# Nanobody mutations at the surface of a TIGR03085 family protein

The target is a TIGR03085 family protein from Nocardioidaceae: MQPMSRSERSALCNSALEAGQDAPTLCEGWSVKDLVVHLVVRERHPLGATGIVAPPLSFLTTRTSRALARQDFTALVERVRSGPPVWSPMALPPVERAANTLEFFVHHEDVRRAAPSWEPRELTTTEQGALWRSLAVAGRGAVRSSGVPVQLRWPGAPEGTGATTLRSGADPVVVSGEPSEVAMLLLGRDQHRGVTVEGPPDGVRRLRGSDLGL

The starting nanobody, numbered sequentially along its chain: EVQLVESGGGLVQPGGSLRLSCAASGFIFDFFGMSWVRQAPGKGLEWVATISGLSGYTDYVDSVKGRFTISRDNAKKSLYLQMNSLRAEDTAVYYCAARGASIFGLGGRKYYRGQGTLVTVSS

A model of the two together, with the target as the first chain:
């Protein structure tokens, strides 16, 4: 059984080649090549990944990224397609696996939804379920900066699985929609469809105004 | 803290040239797309040009294509706008803007804008 992150990886690589290295993405300031470089850094250069948690180390991520940006685009895309080294993703903790699933789905949509006209993809219930489970695990981090209680709802979910709490508290903000679209909202992208955000006005305002995402 | 400081504005005759600069600090410059936006007297903000963080992809509003060139120097954390063949319609306050995401690109949008530098194109 192939995890969704693997199928999305291949589809992202295909979409990146089709769009071309200079095409925009929803990651403001990143062309498609910039996005591909960051995926390579994420998976193959552990020092490059350390720049998030330690500002003095961010220059290592910057230097690694600049070096990779000088390489051939098609070669970089194929490095992403090949995946991480032979080392198994079985060693990944559940939270890191969930973030990896969201990463490839959302970055694939970052390429797709940057086009002037776009529509949500038709995903199977199995694929939406994989994203739902990823949101239930990694989504807590995505809303942490908001400071408000948050619940997610998936109206089309199989019985007993369509609600989850990301941050406990009274009078939560409730984010409802297909997991794919809720993921786009929670990771800070405006390009989503069919998602409702309901709750106390102050809570909704704080959630929408916060630095959503991982 | 984030700072964007524009310079290079001034008074210039039609057909003339100016080079705007923007010095940036307080964020990882390479990971931010940089833009110039302008505001003519009594008008709203108009996007002028954008340059991506690493690959150097550029895009321009139609009215300045062929006349303006955006560039950046990531080592100096600086953004530039070379403005040639200036017209009276280019008169505006020009702002340096930065827009970007977290290092993995999964974070929310961040947007910063400087104080602006005035460009006046007049006989």
């Amino acid at each position: 059984m192939q995890p969704m992150s693997r199928s999305e990886r291949s589809a992202l690589c295909n979409s990146a080649l089709e769009a071309g290295q200079d095409a925009p993405t929803l990651c403001e300031g990143w062309s498609v090549k910039d996005l591909v470089v960051h995926l390579v850094v994420r998976e193959r250069h552990p020092l490059g990944a350390t720049g998030i948690v330690a500002p003095p180390l961010s220059f290592l991520t910057t230097r690694t990224s600049r070096a990779l940006a000088r390489q051939d685009f098609t070669a970089l895309v194929e490095r992403v397609r090949s995946g991480p080294p032979v080392w198994s993703p079985m060693a990944l903790p559940p939270v890191e696996r969930a973030a990896n699933t969201l990463e490839f789905f959302v970055h694939h949509e970052d390429v797709r939804r940057a086009a002037p006209s776009w529509e949500p993809r038709e995903l199977t219930t199995t694929e939406q379920g994989a994203l739902w489970r990823s949101l239930a695990v990694a989504g807590r981090g995505a809303v942490r900066s908001s400071g408000v209680p948050v619940q997610l709802r998936w109206p089309g979910a199989p019985e007993g699985t369509g609600a989850t709490t990301l941050r406990s508290g009274a009078d939560p903000v409730v984010v409802s929609g297909e997991p794919s679209e809720v993921a786009m909202l929670l990771l800070g992208r405006d390009q989503h469809r069919g998602v409702t955000v309901e709750g106390p006005p102050d809570g909704v305002r704080r959630l929408r105004g916060s630095d959503l995402g991982l | 803290e984030v700072q964007l400081v524009e310079s290079g504005g001034g008074l210039v005759q039609p057909g003339g040239s100016l080079r705007l600069s923007c010095a940036a600090s307080g964020f990882i410059f390479d990971f931010f797309g940089m833009s110039w936006v302008r505001q003519a007297p009594g008008k709203g903000l108009e996007w002028v040009a954008t340059i991506s963080g690493l690959s150097g992809y550029t895009d321009y509003v139609d009215s300045v294509k062929g006349r303006f060139t955006i560039s950046r120097d990531n080592a100096k954390k600086s953004l530039y706008l070379q403005m040639n063949s200036l017209r009276a319609e280019d008169t505006a306050v020009y702002y340096c803007a930065a827009r970007g995401a977290s290092i993995f690109g999964l974070g929310g949008r961040k947007y910063y804008r400087g104080q602006g530098t005035l460009v006046t194109v007049s006989s």

All structures and outcomes here come from computation, and none from measurement.

## Arginine in place of Leu54, lysine in place of Ala101

The first variant puts arginine in place of Leu54 in the binder's CDR2 and lysine in place of Ala101 in CDR3. Leu54 rests against target Ser65 and hydrogen-bonds through its backbone to target Asp34, while Ala101 only grazes target Glu28.

Predicted affinity is lower, so the starting design remains the reference. No reliable pose emerges, and the effects of the two long cationic side chains cannot be separated.

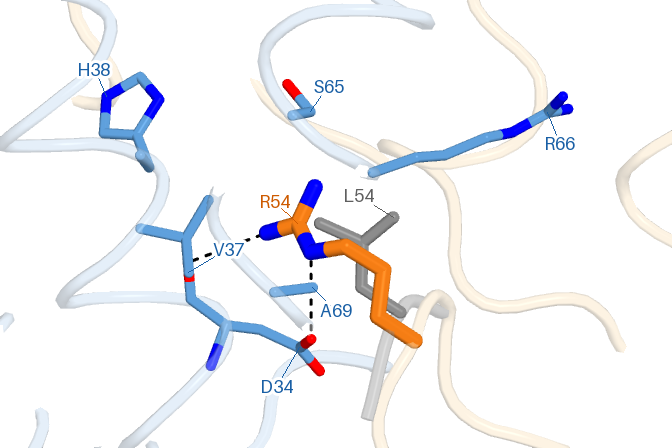
Arginine (orange) in place of Leu54 (gray), with target residues including Asp34, Ser65 and Arg66 in blue. Dashes in these pictures mark polar contacts in a single prediction; a bond that most other predictions lack is treated as absent in the text.

## Phenylalanine in place of Ala101

Here phenylalanine goes in place of binder Ala101, whose methyl group hardly reaches target Glu28.

The modelled interface improves, and this variant becomes the reference. The ring lies against target Cys27 and Arg189, and binder Phe104 picks up target His38. Covering surface that alanine cannot reach probably outweighs the losses: binder Ile103 leaves target Ile52, and binder Gly108 gives up its backbone hydrogen bond with target Leu212.

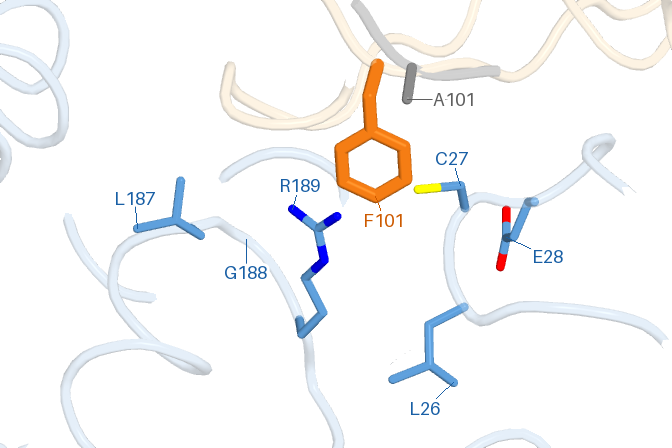
Phenylalanine in place of Ala101, with target Cys27, Glu28 and Arg189.

## Threonine in place of Ser52

Threonine in place of Ser52 adds a methyl group to a CDR2 residue that just brushes target Gly29, Ser31 and Asp34.

Computed binding goes up, and Thr52 joins Phe101 in the reference. The threonine sits against target Gly29, although binder Phe104 loses its contact with target His38. The methyl likely fills a small gap over the glycine.

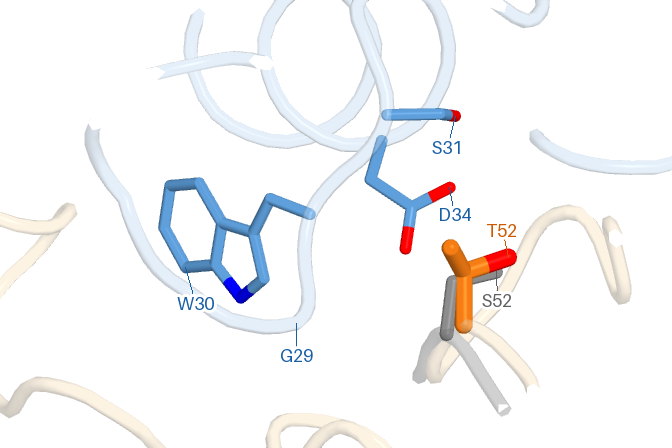
Threonine in place of Ser52, with target Gly29, Trp30, Ser31 and Asp34.

## Tryptophan in place of Leu106

This variant has tryptophan in place of Leu106 in CDR3. The leucine nestles among target Glu103, Val106, His107, Leu187 and Leu214, and its backbone hydrogen-bonds to that of Leu214.

It is predicted to bind worse, so leucine stays. The indole keeps most of those neighbours but exchanges target Val106 for Leu102, and the backbone now bonds to target Arg189 instead of Leu214. Binder Gly105 loses its own bond to Arg189, suggesting that the loop has to adjust to seat the larger side chain.

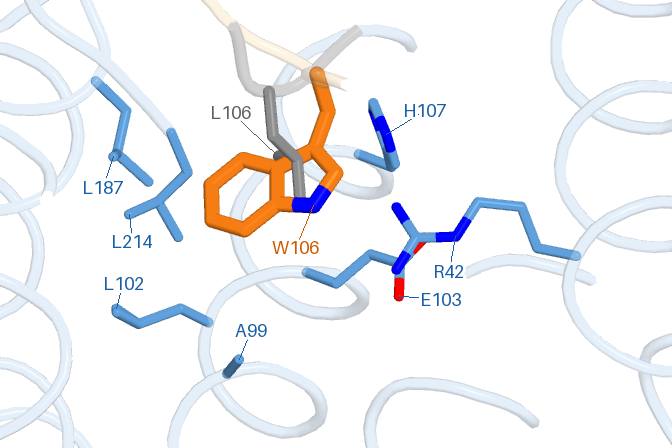
Tryptophan in place of Leu106, with target Leu102, Glu103, His107, Leu187 and Leu214.

## Glutamine in place of Gly53, asparagine in place of Gly100

The binder now takes glutamine in place of Gly53 and asparagine in place of Gly100. The Gly53 backbone hydrogen-bonds to target Gly29 and Asp34, whereas Gly100 has only glancing contact with target Glu28.

Computed binding goes down sharply, and neither mutation is kept. The complex cannot be placed with confidence. Glutamine may crowd a close backbone approach, or CDR3 may need glycine's flexibility, but the pair does not distinguish these possibilities.

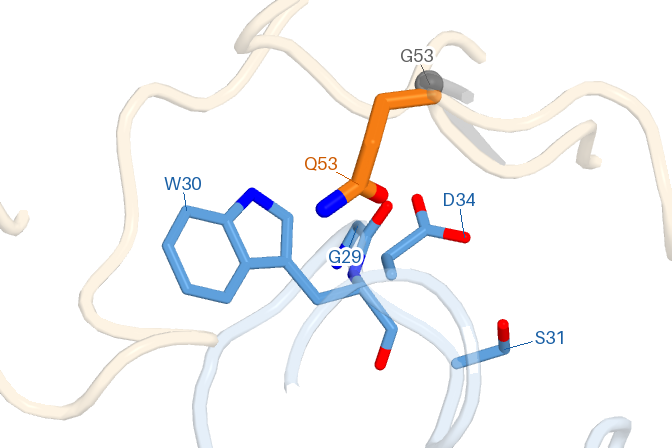
Glutamine in place of Gly53, with the variant laid onto the earlier design's pose beside target Gly29, Trp30, Ser31 and Asp34.

## Arginine in place of Gly100, histidine in place of Arg109

Both mutations lie in CDR3: arginine in place of Gly100, at the fringe of target Glu28, and histidine in place of Arg109. Arg109 forms a salt bridge with target Asp190 and a hydrogen bond to the backbone of target Gly188.

Predicted affinity is far lower, and the reference stands. There is no trustworthy pose to inspect. Histidine, shorter and mostly neutral, would plausibly miss arginine's partners, though losing Gly100 could matter as much.

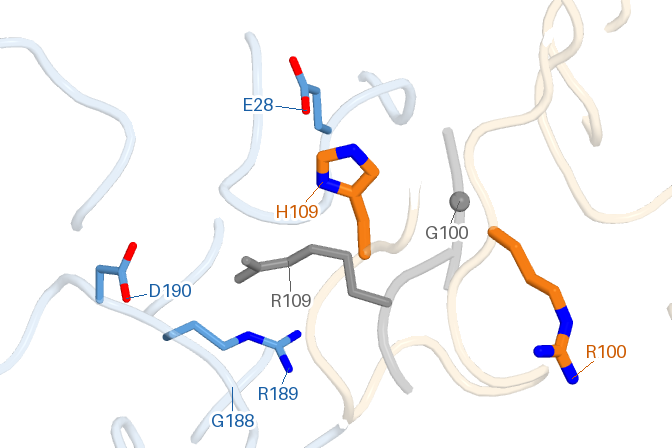
Histidine in place of Arg109 and arginine in place of Gly100, with target Glu28, Gly188, Arg189 and Asp190.

## Threonine in place of Leu106

Threonine in place of binder Leu106 puts a small polar side chain where leucine spans target Glu103, Val106, His107, Leu187 and Leu214.

The modelled interface deteriorates, and the mutation is dropped. The backbone bond with target Leu214 survives, but the only packing left is against Glu103. Threonine seems too short to reach the hydrophobic walls of this pocket.

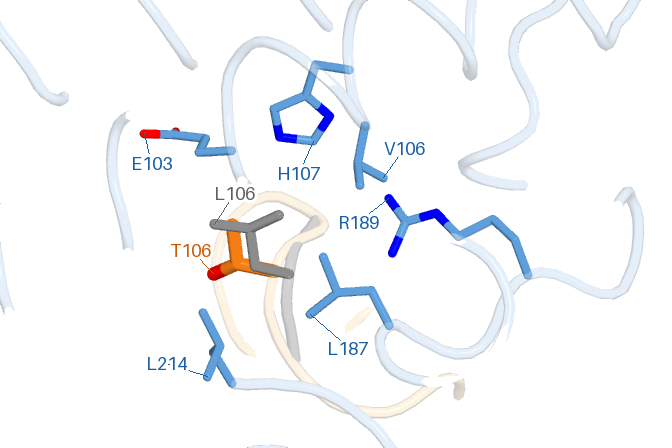
Threonine in place of Leu106, with target Glu103, Val106, His107, Leu187 and Leu214.

## Tryptophan in place of Gly105

One residue along in CDR3, tryptophan goes in place of Gly105, whose backbone hydrogen-bonds to target Arg189.

This variant is predicted to bind much worse and is set aside. The tryptophan contacts target Arg42, Ala99 and Glu103, even hydrogen-bonding to the glutamate, but the Arg189 bond is gone. Over in CDR2, Gly53 and Leu54 lose their backbone bonds to target Asp34. The added bulk apparently makes local contacts at the expense of the nanobody's overall seating.

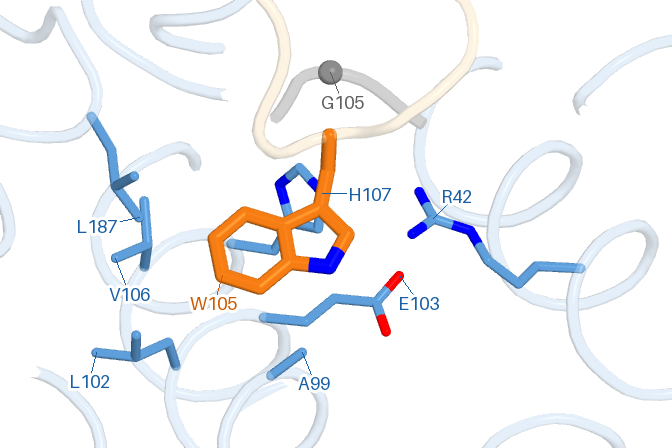
Tryptophan in place of Gly105, with target Arg42, Ala99 and Glu103.

## Isoleucine in place of Leu106

Isoleucine in place of binder Leu106 moves a methyl branch within the pocket lined by target Glu103, Val106, His107, Leu187 and Leu214.

Computed binding goes down steeply, leaving the reference as it is. Of those neighbours only Glu103 and Leu214 remain, and the backbone bond to Leu214 disappears, as do those from binder Gly53 and Leu54 to target Asp34. Since size and hydrophobicity hardly change, branching next to the backbone is the likely problem. Threonine branches there too but keeps the Leu214 bond, which may explain its milder penalty.

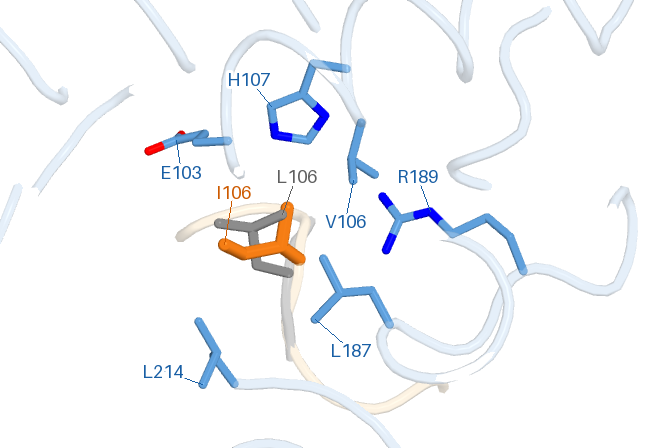
Isoleucine in place of Leu106, with target Glu103, His107, Leu187 and Leu214.

## Leucine in place of Phe104

Next comes leucine in place of Phe104, a CDR3 residue that leans on target Arg42 and Ile52 and hydrogen-bonds through its backbone to target His107.

Predicted affinity is lower, so phenylalanine is retained. Leucine loses those contacts and offers just a backbone bond to target His38. A broad, flat ring probably covers the arginine and isoleucine better than a branched aliphatic chain can.

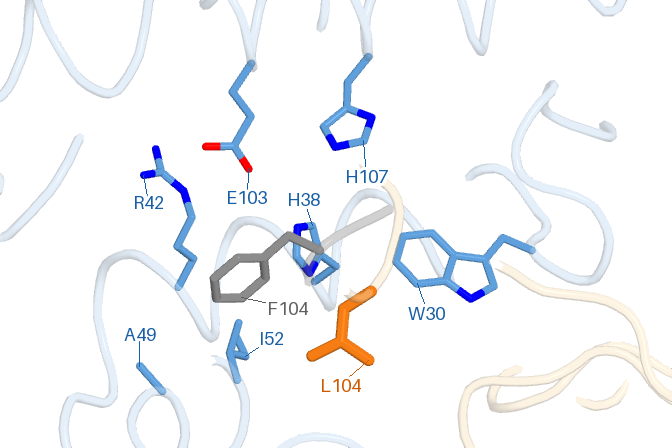
Leucine in place of Phe104, with target His38, Arg42, Ile52 and His107.

## Alanine in place of Gly53, valine in place of Tyr57

CDR2 receives alanine in place of Gly53 and valine in place of Tyr57. The glycine's backbone bonds to target Gly29 and Asp34, and the tyrosine lies against target Asp22.

The variant is predicted to bind better, and both mutations enter the reference. Ala53 keeps the Gly29 bond but not the Asp34 one, and Val57 still meets Asp22. Binder Leu54 now reaches target Arg66, and binder Phe104 regains target His38. The gain may reflect a subtle resettling of the loops, but neither mutation can be credited alone.

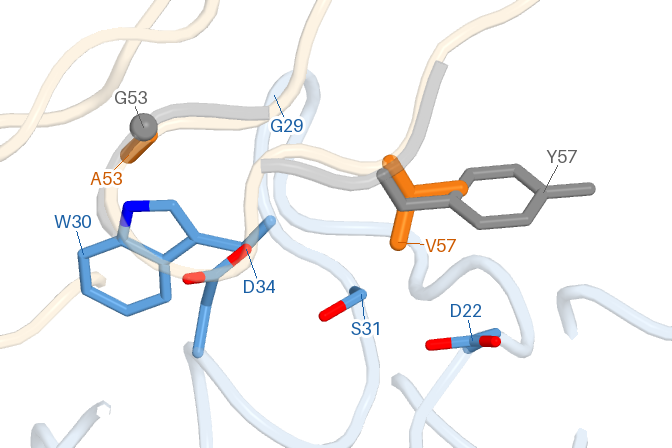
Alanine in place of Gly53 and valine in place of Tyr57, with target Asp22, Gly29 and Asp34.

## Histidine in place of Thr52

Histidine in place of binder Thr52 introduces a ring where threonine abuts target Gly29.

The modelled interface deteriorates badly, and threonine stays. Histidine still touches Gly29, adds contact with target Ser31 and hydrogen-bonds to its backbone, while binder Leu54 loses target Arg66. These contacts do not explain so large a drop, though the ring may be too bulky for the space.

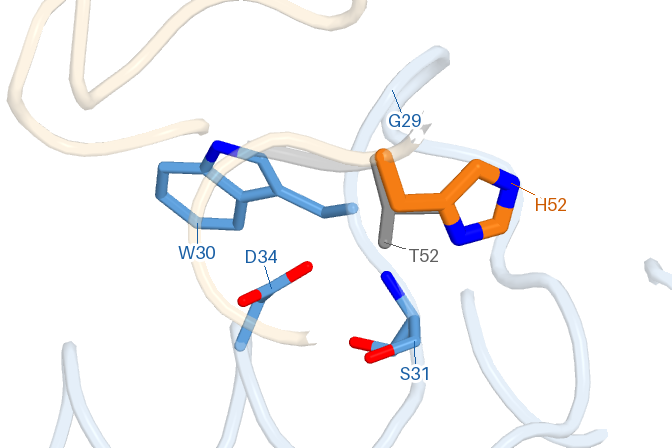
Histidine in place of Thr52, with target Gly29, Trp30, Ser31 and Asp34.

## Lysine in place of Arg109

Lysine in place of binder Arg109 changes the cationic group that engages target Asp190 and the backbone of target Gly188.

Computed binding is essentially unchanged, and the reference keeps arginine. Lysine holds the Gly188 hydrogen bond without the salt bridge. Meanwhile binder Ile103 recovers target Ile52, and binder Phe101 loses target Arg189. The salt bridge itself thus seems dispensable, at least while the charge and hydrogen bond remain.

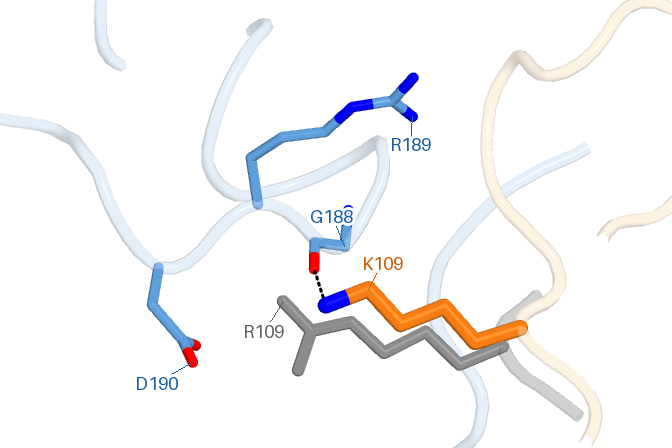
Lysine in place of Arg109, with target Gly188, Arg189 and Asp190.

## Tyrosine in place of Leu106, leucine in place of Arg109

This CDR3 variant combines tyrosine in place of Leu106 with leucine in place of Arg109. In the current reference, Leu106 touches target Glu103 and His107 and bonds to the Leu214 backbone, while Arg109 holds target Gly188 and Asp190.

Predicted affinity is much lower, and both mutations are discarded. The nanobody shifts, taking Tyr106 to target Leu102 and Ala138. Leu109 settles on target Cys27, Gly188 and Arg189, with a backbone bond to Leu187. Binder Leu54 and Phe101 find new neighbours, but Leu54 loses target Asp34 and Arg66, and binder Val57 leaves target Asp22. Either mutation could be unseating CDR3.

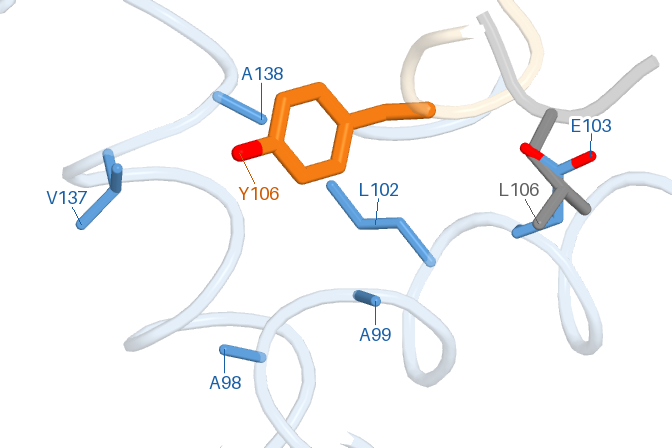
Tyrosine in place of Leu106, with the old binder laid onto the new pose near target Leu102, Glu103 and Ala138.

## Isoleucine in place of Arg109

Isoleucine in place of binder Arg109 is the sole mutation here, replacing the partner of target Gly188 and Asp190.

Computed binding goes down heavily, and the reference holds. The pose moves again: Ile109 lies on target Cys27 and Arg189, and arginine's polar contacts are gone. Binder Trp47 and Thr50 gain hydrogen bonds to target Glu28, but binder Phe104 loses target His38 and His107, and binder Leu54 loses target Arg66. Taken with lysine, this suggests that a long, cationic hydrogen-bond donor keeps the loop in register.

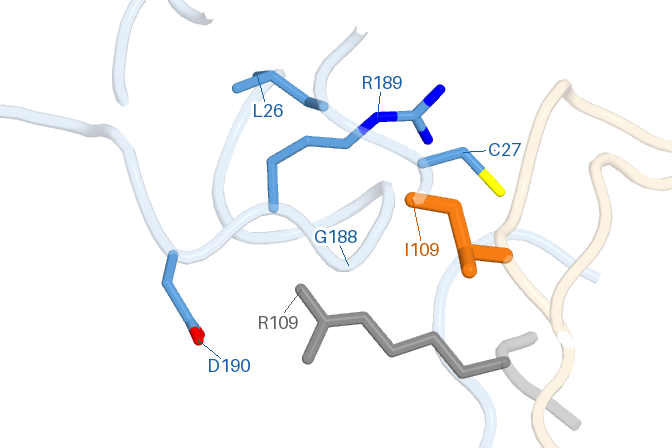
Isoleucine in place of Arg109, with target Cys27, Gly188, Arg189 and Asp190.

## What this target wants from a binder

The best design carries Thr52, Ala53, Val57 and Phe101. It has a confidently modelled interface and is predicted to bind far better than the start.

Its sequence is: EVQLVESGGGLVQPGGSLRLSCAASGFIFDFFGMSWVRQAPGKGLEWVATITALSGVTDYVDSVKGRFTISRDNAKKSLYLQMNSLRAEDTAVYYCAARGFSIFGLGGRKYYRGQGTLVTVSS

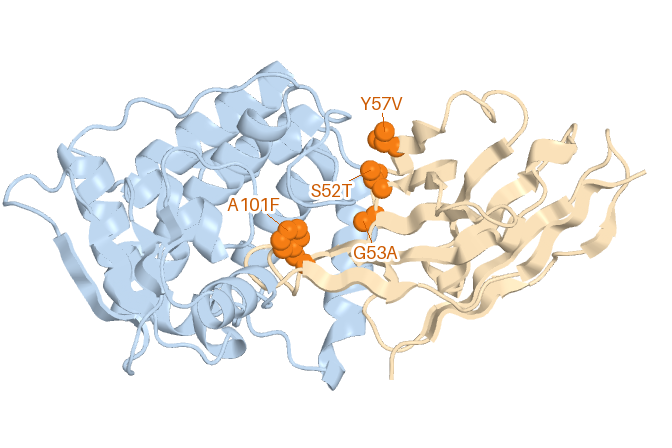
The whole final complex, with the target pale blue, the binder pale orange and side chains that differ from the start as orange spheres.

In CDR3, the predictions favor phenylalanine at 101 against target Cys27 and Arg189, and at 104 against target His38, Arg42 and Gly51 through Val53. They prefer glycine at 105, leucine at 106 beside target Glu103 and His107, and arginine or lysine at 109 to reach the backbone of target Gly188.

In CDR2 they favor compact residues: threonine at 52 over target Gly29, and alanine at 53 together with valine at 57. Binder Leu54 and Ser55 supply hydrogen bonds to target Asp34. Salt bridges also join binder Asp30, Arg99 and Lys110 to target Arg66, Glu28 and Asp211, respectively, although no variant tests these positions.

The predictions argue against bulky rings at binder positions 52 and 105, loss of the ring at 104, beta-branched or large aromatic residues at 106, and aliphatic residues at 109. Gly100 is reasonable to keep, though it is only ever changed alongside another mutation. Overall, they favor side chains that fill available space while leaving both loops seated.